Tuning a nanobody against an RsuA/RluA-like pseudouridine synthase

The target is a pseudouridine synthase RsuA/RluA-like domain-containing protein from the bacterial candidate phyla.

Target sequence, possibly a single domain: MIYSNQNYTLLRKPNGIASTFGGQQSILDYFEDSQQLQTILNNSDFDQYQSYCYLDGYTKQNADTFLHNQTTQFTKEQEYGLLNRLDNDTGGFLYFAKNIESYQFYKEQQHKGTIQKMYLAEVHGNPFFTSKEKILTIETPIMHHRSDDQKMIVVTDEKDKIQGRGEPHHVSTTIELISYNQERNTSLLHVLIHKGIRHQIRIHCKSIGAPIVGDKLYGPKTPISDTLHLRSIGMK

Starting nanobody, numbered sequentially rather than by an antibody scheme: EVQLVESGGGLVQAGESLRLSCAASGSISELLEMGWYRQPPGKQREGVAAISDLGVTMYAESVKGRFAISKANAKNTVYLQMNSLRPEDTAVYYCKVGDSRGTYWGQGTQVTVSS

The two are predicted to dock like this:
Amino acid sequence: MIYSNQNYTLLRKPNGIASTFGGQQSILDYFEDSQQLQTILNNSDFDQYQSYCYLDGYTKQNADTFLHNQTTQFTKEQEYGLLNRLDNDTGGFLYFAKNIESYQFYKEQQHKGTIQKMYLAEVHGNPFFTSKEKILTIETPIMHHRSDDQKMIVVTDEKDKIQGRGEPHHVSTTIELISYNQERNTSLLHVLIHKGIRHQIRIHCKSIGAPIVGDKLYGPKTPISDTLHLRSIGMK
Amino acid sequence: EVQLVESGGGLVQAGESLRLSCAASGSISELLEMGWYRQPPGKQREGVAAISDLGVTMYAESVKGRFAISKANAKNTVYLQMNSLRPEDTAVYYCKVGDSRGTYWGQGTQVTVSS
């Protein structure tokens, strides 16, 4: 549940919990007790996807060692060295820098756009049924919804900008088919992004007719799962 | 129960055009995608074109630039405009509609392109 290398530690965040401080209970609020933290991390439903995770060079670490390092190296205001955020409903890896040097290096690489962020997603349908290729890059611009603070929109036409606010974000999401399940009519995807914006993977998948299973915001109103089938599986 | 009504097939000469339509009716909760498959004589069924509920289109390489998919949301209808038809486009064309529960298929409409 906790994995370390020389520079970083990974926590496997369960679905339904915030990544950092704010209006609701977050992973960081459990940093006061190593046993509480370990208990929360053990409640992840991600074990069936473990083989897809990018863990080369990482070994297991205990919560006591992790918390001692992070509270020694970082303040609460520095989020104890937290490097990335996941949506509340998104499970998977939160990255923590083990020291200030690794923190600064990551932030520099993130600013340069060289960080690769990998996800596993289960989507409705088969987005590749018209193509022999099993990889697709989605670059449709994304805006915040004009009046609904929770929603994002895609811009396929200039007139779509009326439904949004601010400037369009130009980002790319690359999806690759791992497998298609005929009985469920769902596909398992490897997903690659660089600098992510809010709901990027979710709205891009929706935009091509393949919303993520369990997506209560962009998917069907009667979902086939209570949990969002999107997981962070690594960065490099 | 979802019902799909296909129309617009027929016999045409190479270089001519046809427009297929497919209207979906019945217990349609939320359509996620609509599209077309085809089955050429003696070959397996293959995907031709798809359109999402947000209007994003995708095409098989063999039909890009010649075929255009569109939809009329108010009627739950998808269209396939087939221009510059070739004998190789001869097939039974099947409408496909998908929602969160599964995929629904039409009975198919024959398109025959003579040389």

Every structure and every effect on binding described here is a computed prediction, not a measurement.

Q: Trial 1 makes the swap E30D in the binder's CDR1, where E30 rests against target P220 and K221 and hydrogen-bonds to the K221 backbone. Tell me whether this affects predicted binding.

A: It doesn't appear to. D30 makes the same contacts, and binder L54 picks up target V154. The shorter acid seems to serve as well as the longer one. The starting design remains the incumbent, the best design so far, on which the next trial is built.

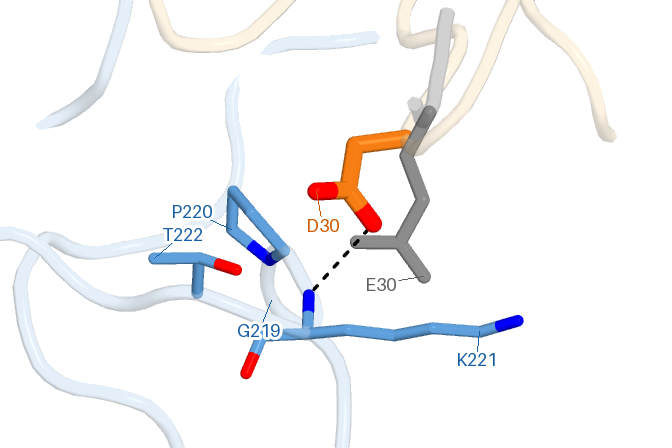
E30D with target G219, P220, K221 and T222; in close-ups the old side chain is gray, the new one orange and target residues blue. These views use one predicted model apiece and draw its polar contacts as dashes; the discussion ignores those that don't recur across predictions.

Q: Trial 2 is L32F+L54D. Binder L32, in CDR1, lies against target H124 and P211, and binder L54, in CDR2, against K206 and S207 of a target helix. Is the pair tolerated without loss of predicted affinity?

A: No, affinity is predicted to fall, and the incumbent stays. The binder cannot be placed reliably, so there are no new contacts to interpret. Either the bulkier ring or the trade of a nonpolar side chain for a charged one could be responsible.

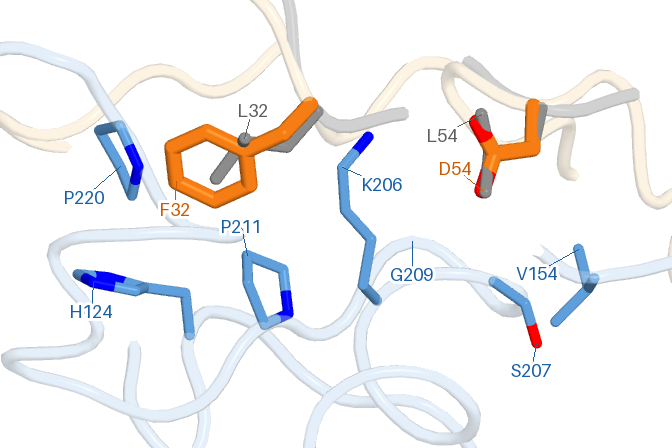
L32F+L54D with target H124, V154, K206, S207, G209, P211 and P220.

Q: Trial 3 is E33S in CDR1, where E33 only grazes target F129 and G209. Does it bring about stronger predicted binding than the incumbent's?

A: Yes, stronger binding is predicted, and E33S is carried forward. S33 just brushes target G209. Binder L54 and M58 gain contact with target V154 and F129 respectively, while binder L32 leaves target H124 and binder T103 loses its hydrogen bond to target N185. Serine adds little itself, so the benefit may come from removing a charge beside a nonpolar patch.

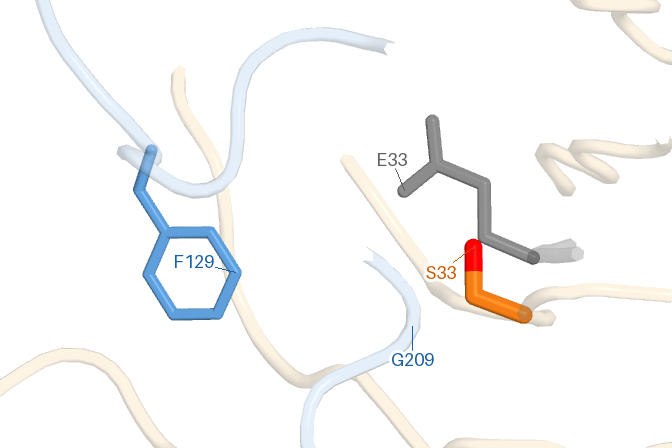
E33S with target F129 and G209.

Q: Trial 4 is S52Y in CDR2. S52 hydrogen-bonds to the backbone of target S207 and sits against target I208. Say whether the swap raises predicted binding.

A: It doesn't; it lowers it sharply in the prediction, and the swap is dropped. No dependable binding geometry emerges. A serine that reaches the target's backbone must sit close to it, probably leaving no room for a tyrosine ring.

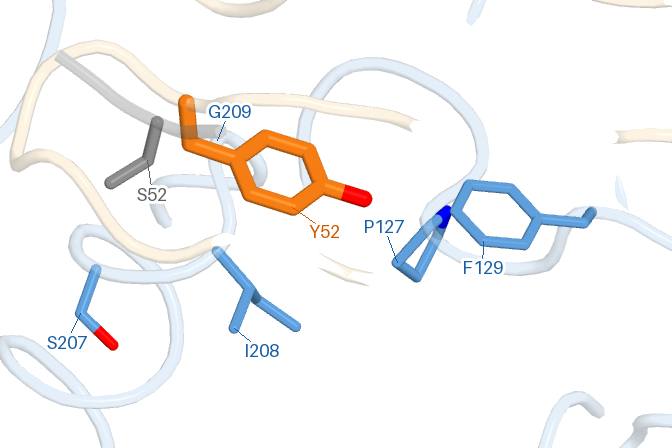
S52Y with target P127, F129, S207, I208 and G209.

Q: Trial 5 is M58R in CDR2, where M58 leans on target F129 and I208. Does it compromise predicted recognition of the target?

A: No, predicted recognition improves greatly, and M58R joins E33S in the incumbent. R58 lies against target F129 and L136 and hydrogen-bonds to the backbone of target P127. Binder framework residue G47 gains a backbone-to-backbone hydrogen bond with F129, and the L32 and T103 contacts lost in trial 3 return. Arginine plausibly suits this spot because its long stem packs much as methionine does, while its tip donates hydrogen bonds.

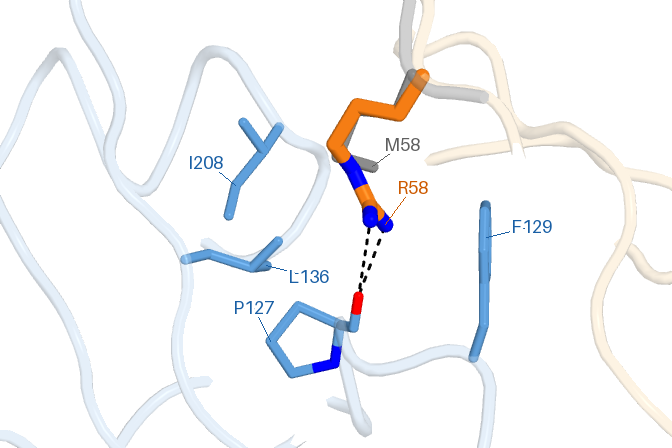
M58R with target P127, F129, L136 and I208.

Q: Trial 6 is L32R, replacing the CDR1 leucine that touches target H124 and P211. Tell me whether it affects predicted binding.

A: It seems to: modelled binding weakens severely, and L32 stays. The complex is too uncertain to read contacts from. The site may prefer a compact nonpolar side chain, whereas arginine is long and would bring a positive charge near target K206.

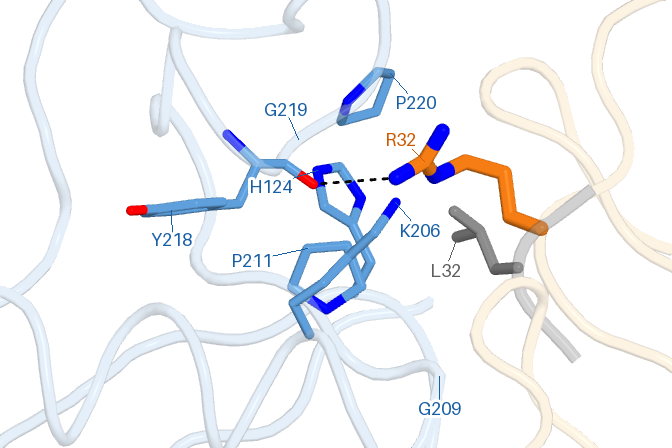
L32R with target H124, K206, G209, P211, Y218, G219 and P220.

Q: Trial 7 repeats E30D, now alongside E33S and M58R. Binder E30 still touches target P220 and K221 and bonds to the K221 backbone. Is the swap tolerated without loss of predicted affinity?

A: Yes, with predicted affinity about unchanged, so the incumbent keeps E30. D30 again preserves the contacts, which suggests that this part of the target accepts either length of acid.

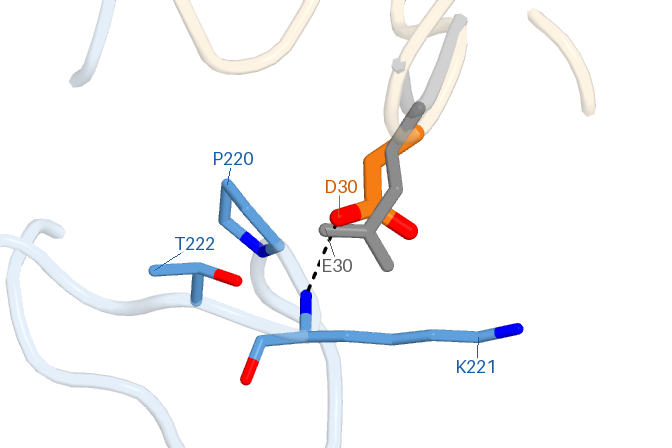
E30D with target P220, K221 and T222.

Q: Trial 8 is S100G in CDR3, where S100 rests on target P220. Does it bring about stronger predicted binding than the incumbent's?

A: No; computed binding roughly matches it, and S100 stays. G100 only skims target H124 and P220, and binder L32 shifts from target H124 to G209. The serine side chain apparently contributes little.

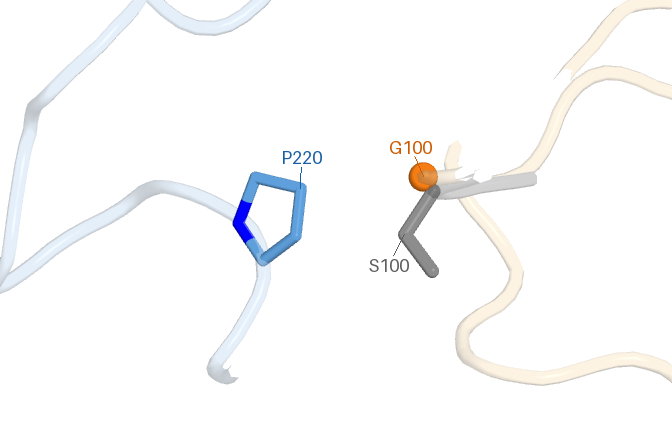
S100G with target P220.

Q: Trial 9 is R58Q. Binder R58 bonds to the backbone of target P127 and lies against target F129 and L136. Say whether the swap raises predicted binding.

A: It doesn't; predicted binding drops, and R58 is kept. Q58 retains the P127 bond and the F129 contact but loses L136. The backbone bond between binder G47 and target F129 also goes, as does the contact of binder L32 with target H124. The P127 bond alone therefore seems not to explain arginine's advantage; its reach, and perhaps its charge, may matter too.

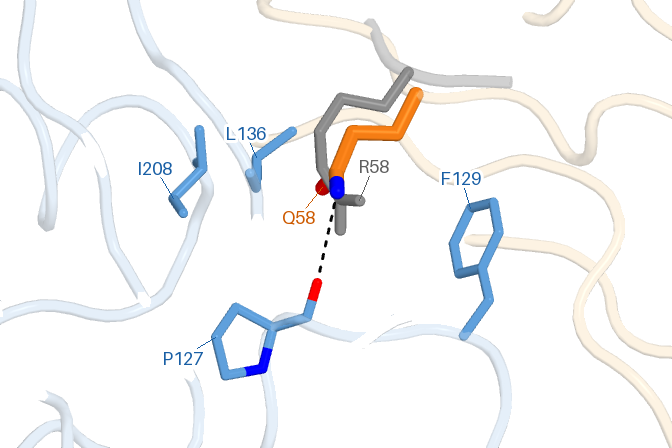
R58Q with target P127, F129, L136 and I208.

Q: Trial 10 is E30D+G98F. Binder E30 holds target P220 and K221 as before, while G98, in CDR3, has no lasting contact with the target. Does the pair compromise predicted recognition?

A: No, recognition is predicted to improve, and both swaps enter the incumbent. D30 keeps the glutamate's contacts, and F98 settles against target H124 and G125. Binder L32 moves from target H124 to G209, and binder R58 adds target I208. Since E30D alone is neutral on the same incumbent in trial 7, the gain most likely comes from G98F, whose ring covers surface that glycine cannot reach.

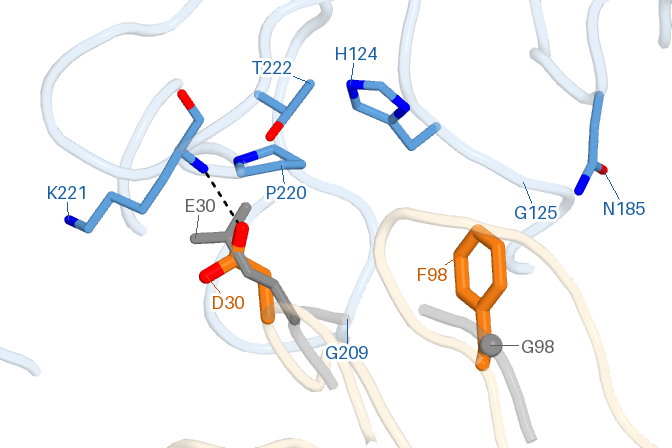
E30D+G98F with target H124, G125, N185, G209, P220, K221 and T222.

Q: Trial 11 is L54N in CDR2, where L54 now nestles against target V154, K206 and S207. Tell me whether it affects predicted binding.

A: It seems to: predicted binding is much weaker, and L54 stays. N54 still touches target V154, hydrogen-bonds to target K206, and makes a backbone hydrogen bond with target T156. Polar groups must give up bonds to water to form such contacts, so these probably fail to repay the loss of leucine's nonpolar packing.

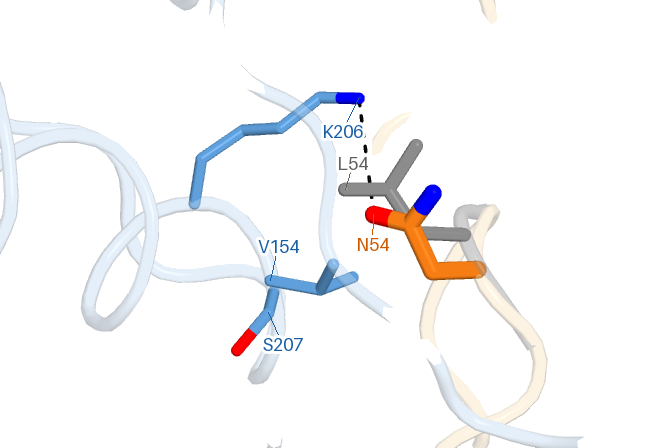
L54N with target V154, K206 and S207.

Q: Trial 12 is Y59G in CDR2, where Y59 makes only glancing contact with target F129. Is it tolerated without loss of predicted affinity?

A: Yes, expected affinity is about the same, and the incumbent keeps Y59. G59 brushes F129 just as lightly, so the ring seems to do little at this interface.

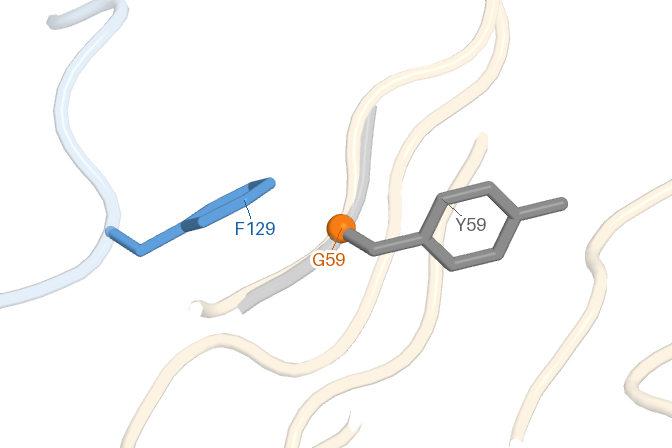
Y59G with target F129.

Q: Trial 13 is L32F on its own. Binder L32 now lies against target G209 and P211. Does the swap bring about stronger predicted binding than the incumbent's?

A: No, modelled binding weakens, and L32 is retained. F32 keeps those contacts and adds target K206, Y218, G219 and P220, so the contacts alone do not explain the loss. Taken with L32R, the result suggests that side chains larger than leucine fit less well here, even when they touch more of the target.

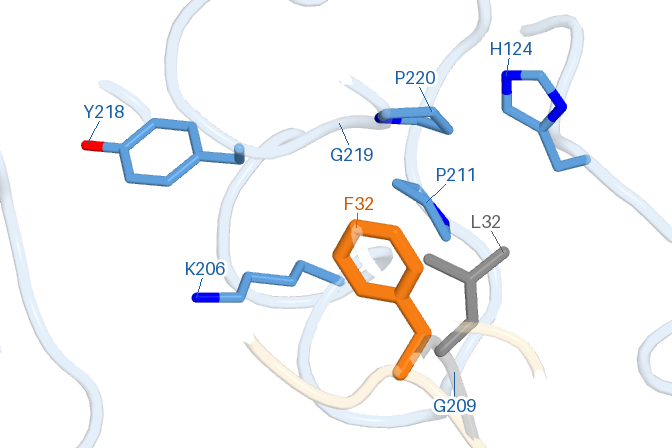
L32F with target H124, K206, G209, P211, Y218, G219 and P220.

Q: Trial 14 is R58T+F98H. Binder R58 bonds to the target P127 backbone and touches target F129, L136 and I208, while binder F98 covers target H124 and G125. Say whether the pair raises predicted binding.

A: It doesn't; predicted binding falls steeply, and neither swap is kept. T58 trades the arginine's contacts for a hydrogen bond to target T130. H98 keeps target H124, loses G125 and bonds to target N185. Binder Y37 gains target F129, but binder L32 and L54 lose target G209 and V154 respectively. New hydrogen bonds again seem a poor exchange for packing, though the loss cannot be assigned to either swap alone.

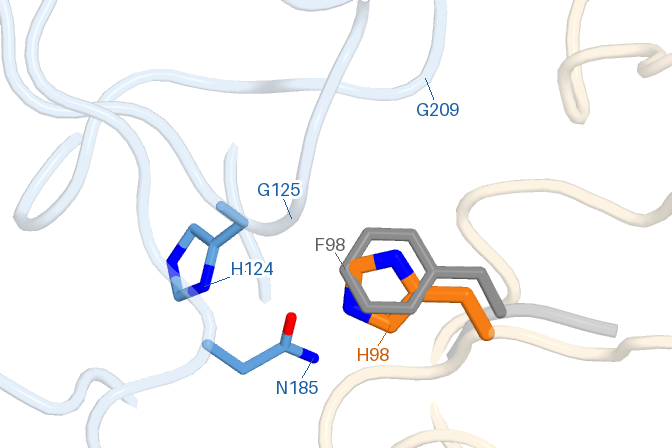
F98H with target H124, G125, N185 and G209.

The best design overall is the incumbent from trial 10, E30D+E33S+M58R+G98F. It is predicted to bind far better than the starting nanobody, and its interface is modelled with confidence.

Final sequence: EVQLVESGGGLVQAGESLRLSCAASGSISDLLSMGWYRQPPGKQREGVAAISDLGVTRYAESVKGRFAISKANAKNTVYLQMNSLRPEDTAVYYCKVFDSRGTYWGQGTQVTVSS

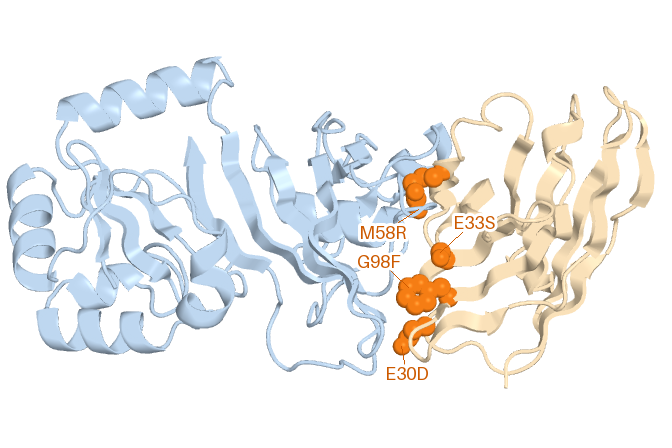
The whole final complex, with the target pale blue, the binder pale orange and the side chains that differ from the start as orange spheres.

The predictions favor a binder whose CDR2 grips both the target helix at K206 to I208 and the loop around target F129. Arginine does best of the residues tried at binder position 58, bonding to the target P127 backbone while reaching F129, L136 and I208. Binder G47 and A50 also hold F129. Along the helix, the predictions favor a small hydrogen-bonding serine at binder position 52 and a nonpolar leucine at 54. Binder D53 forms a salt bridge with target K206 and binder V56 touches target S207, though neither is varied in these trials.

In the binder's other loops, the predictions favor leucine at 32 against target G209 and P211, serine over glutamate at 33, and phenylalanine at 98 against target H124 and G125. Either acid serves at binder position 30, and the side chains at 59 and 100 appear dispensable. The changes to avoid, on these predictions, are added bulk at 32 or 52, a polar residue at 54 and a shorter side chain at 58.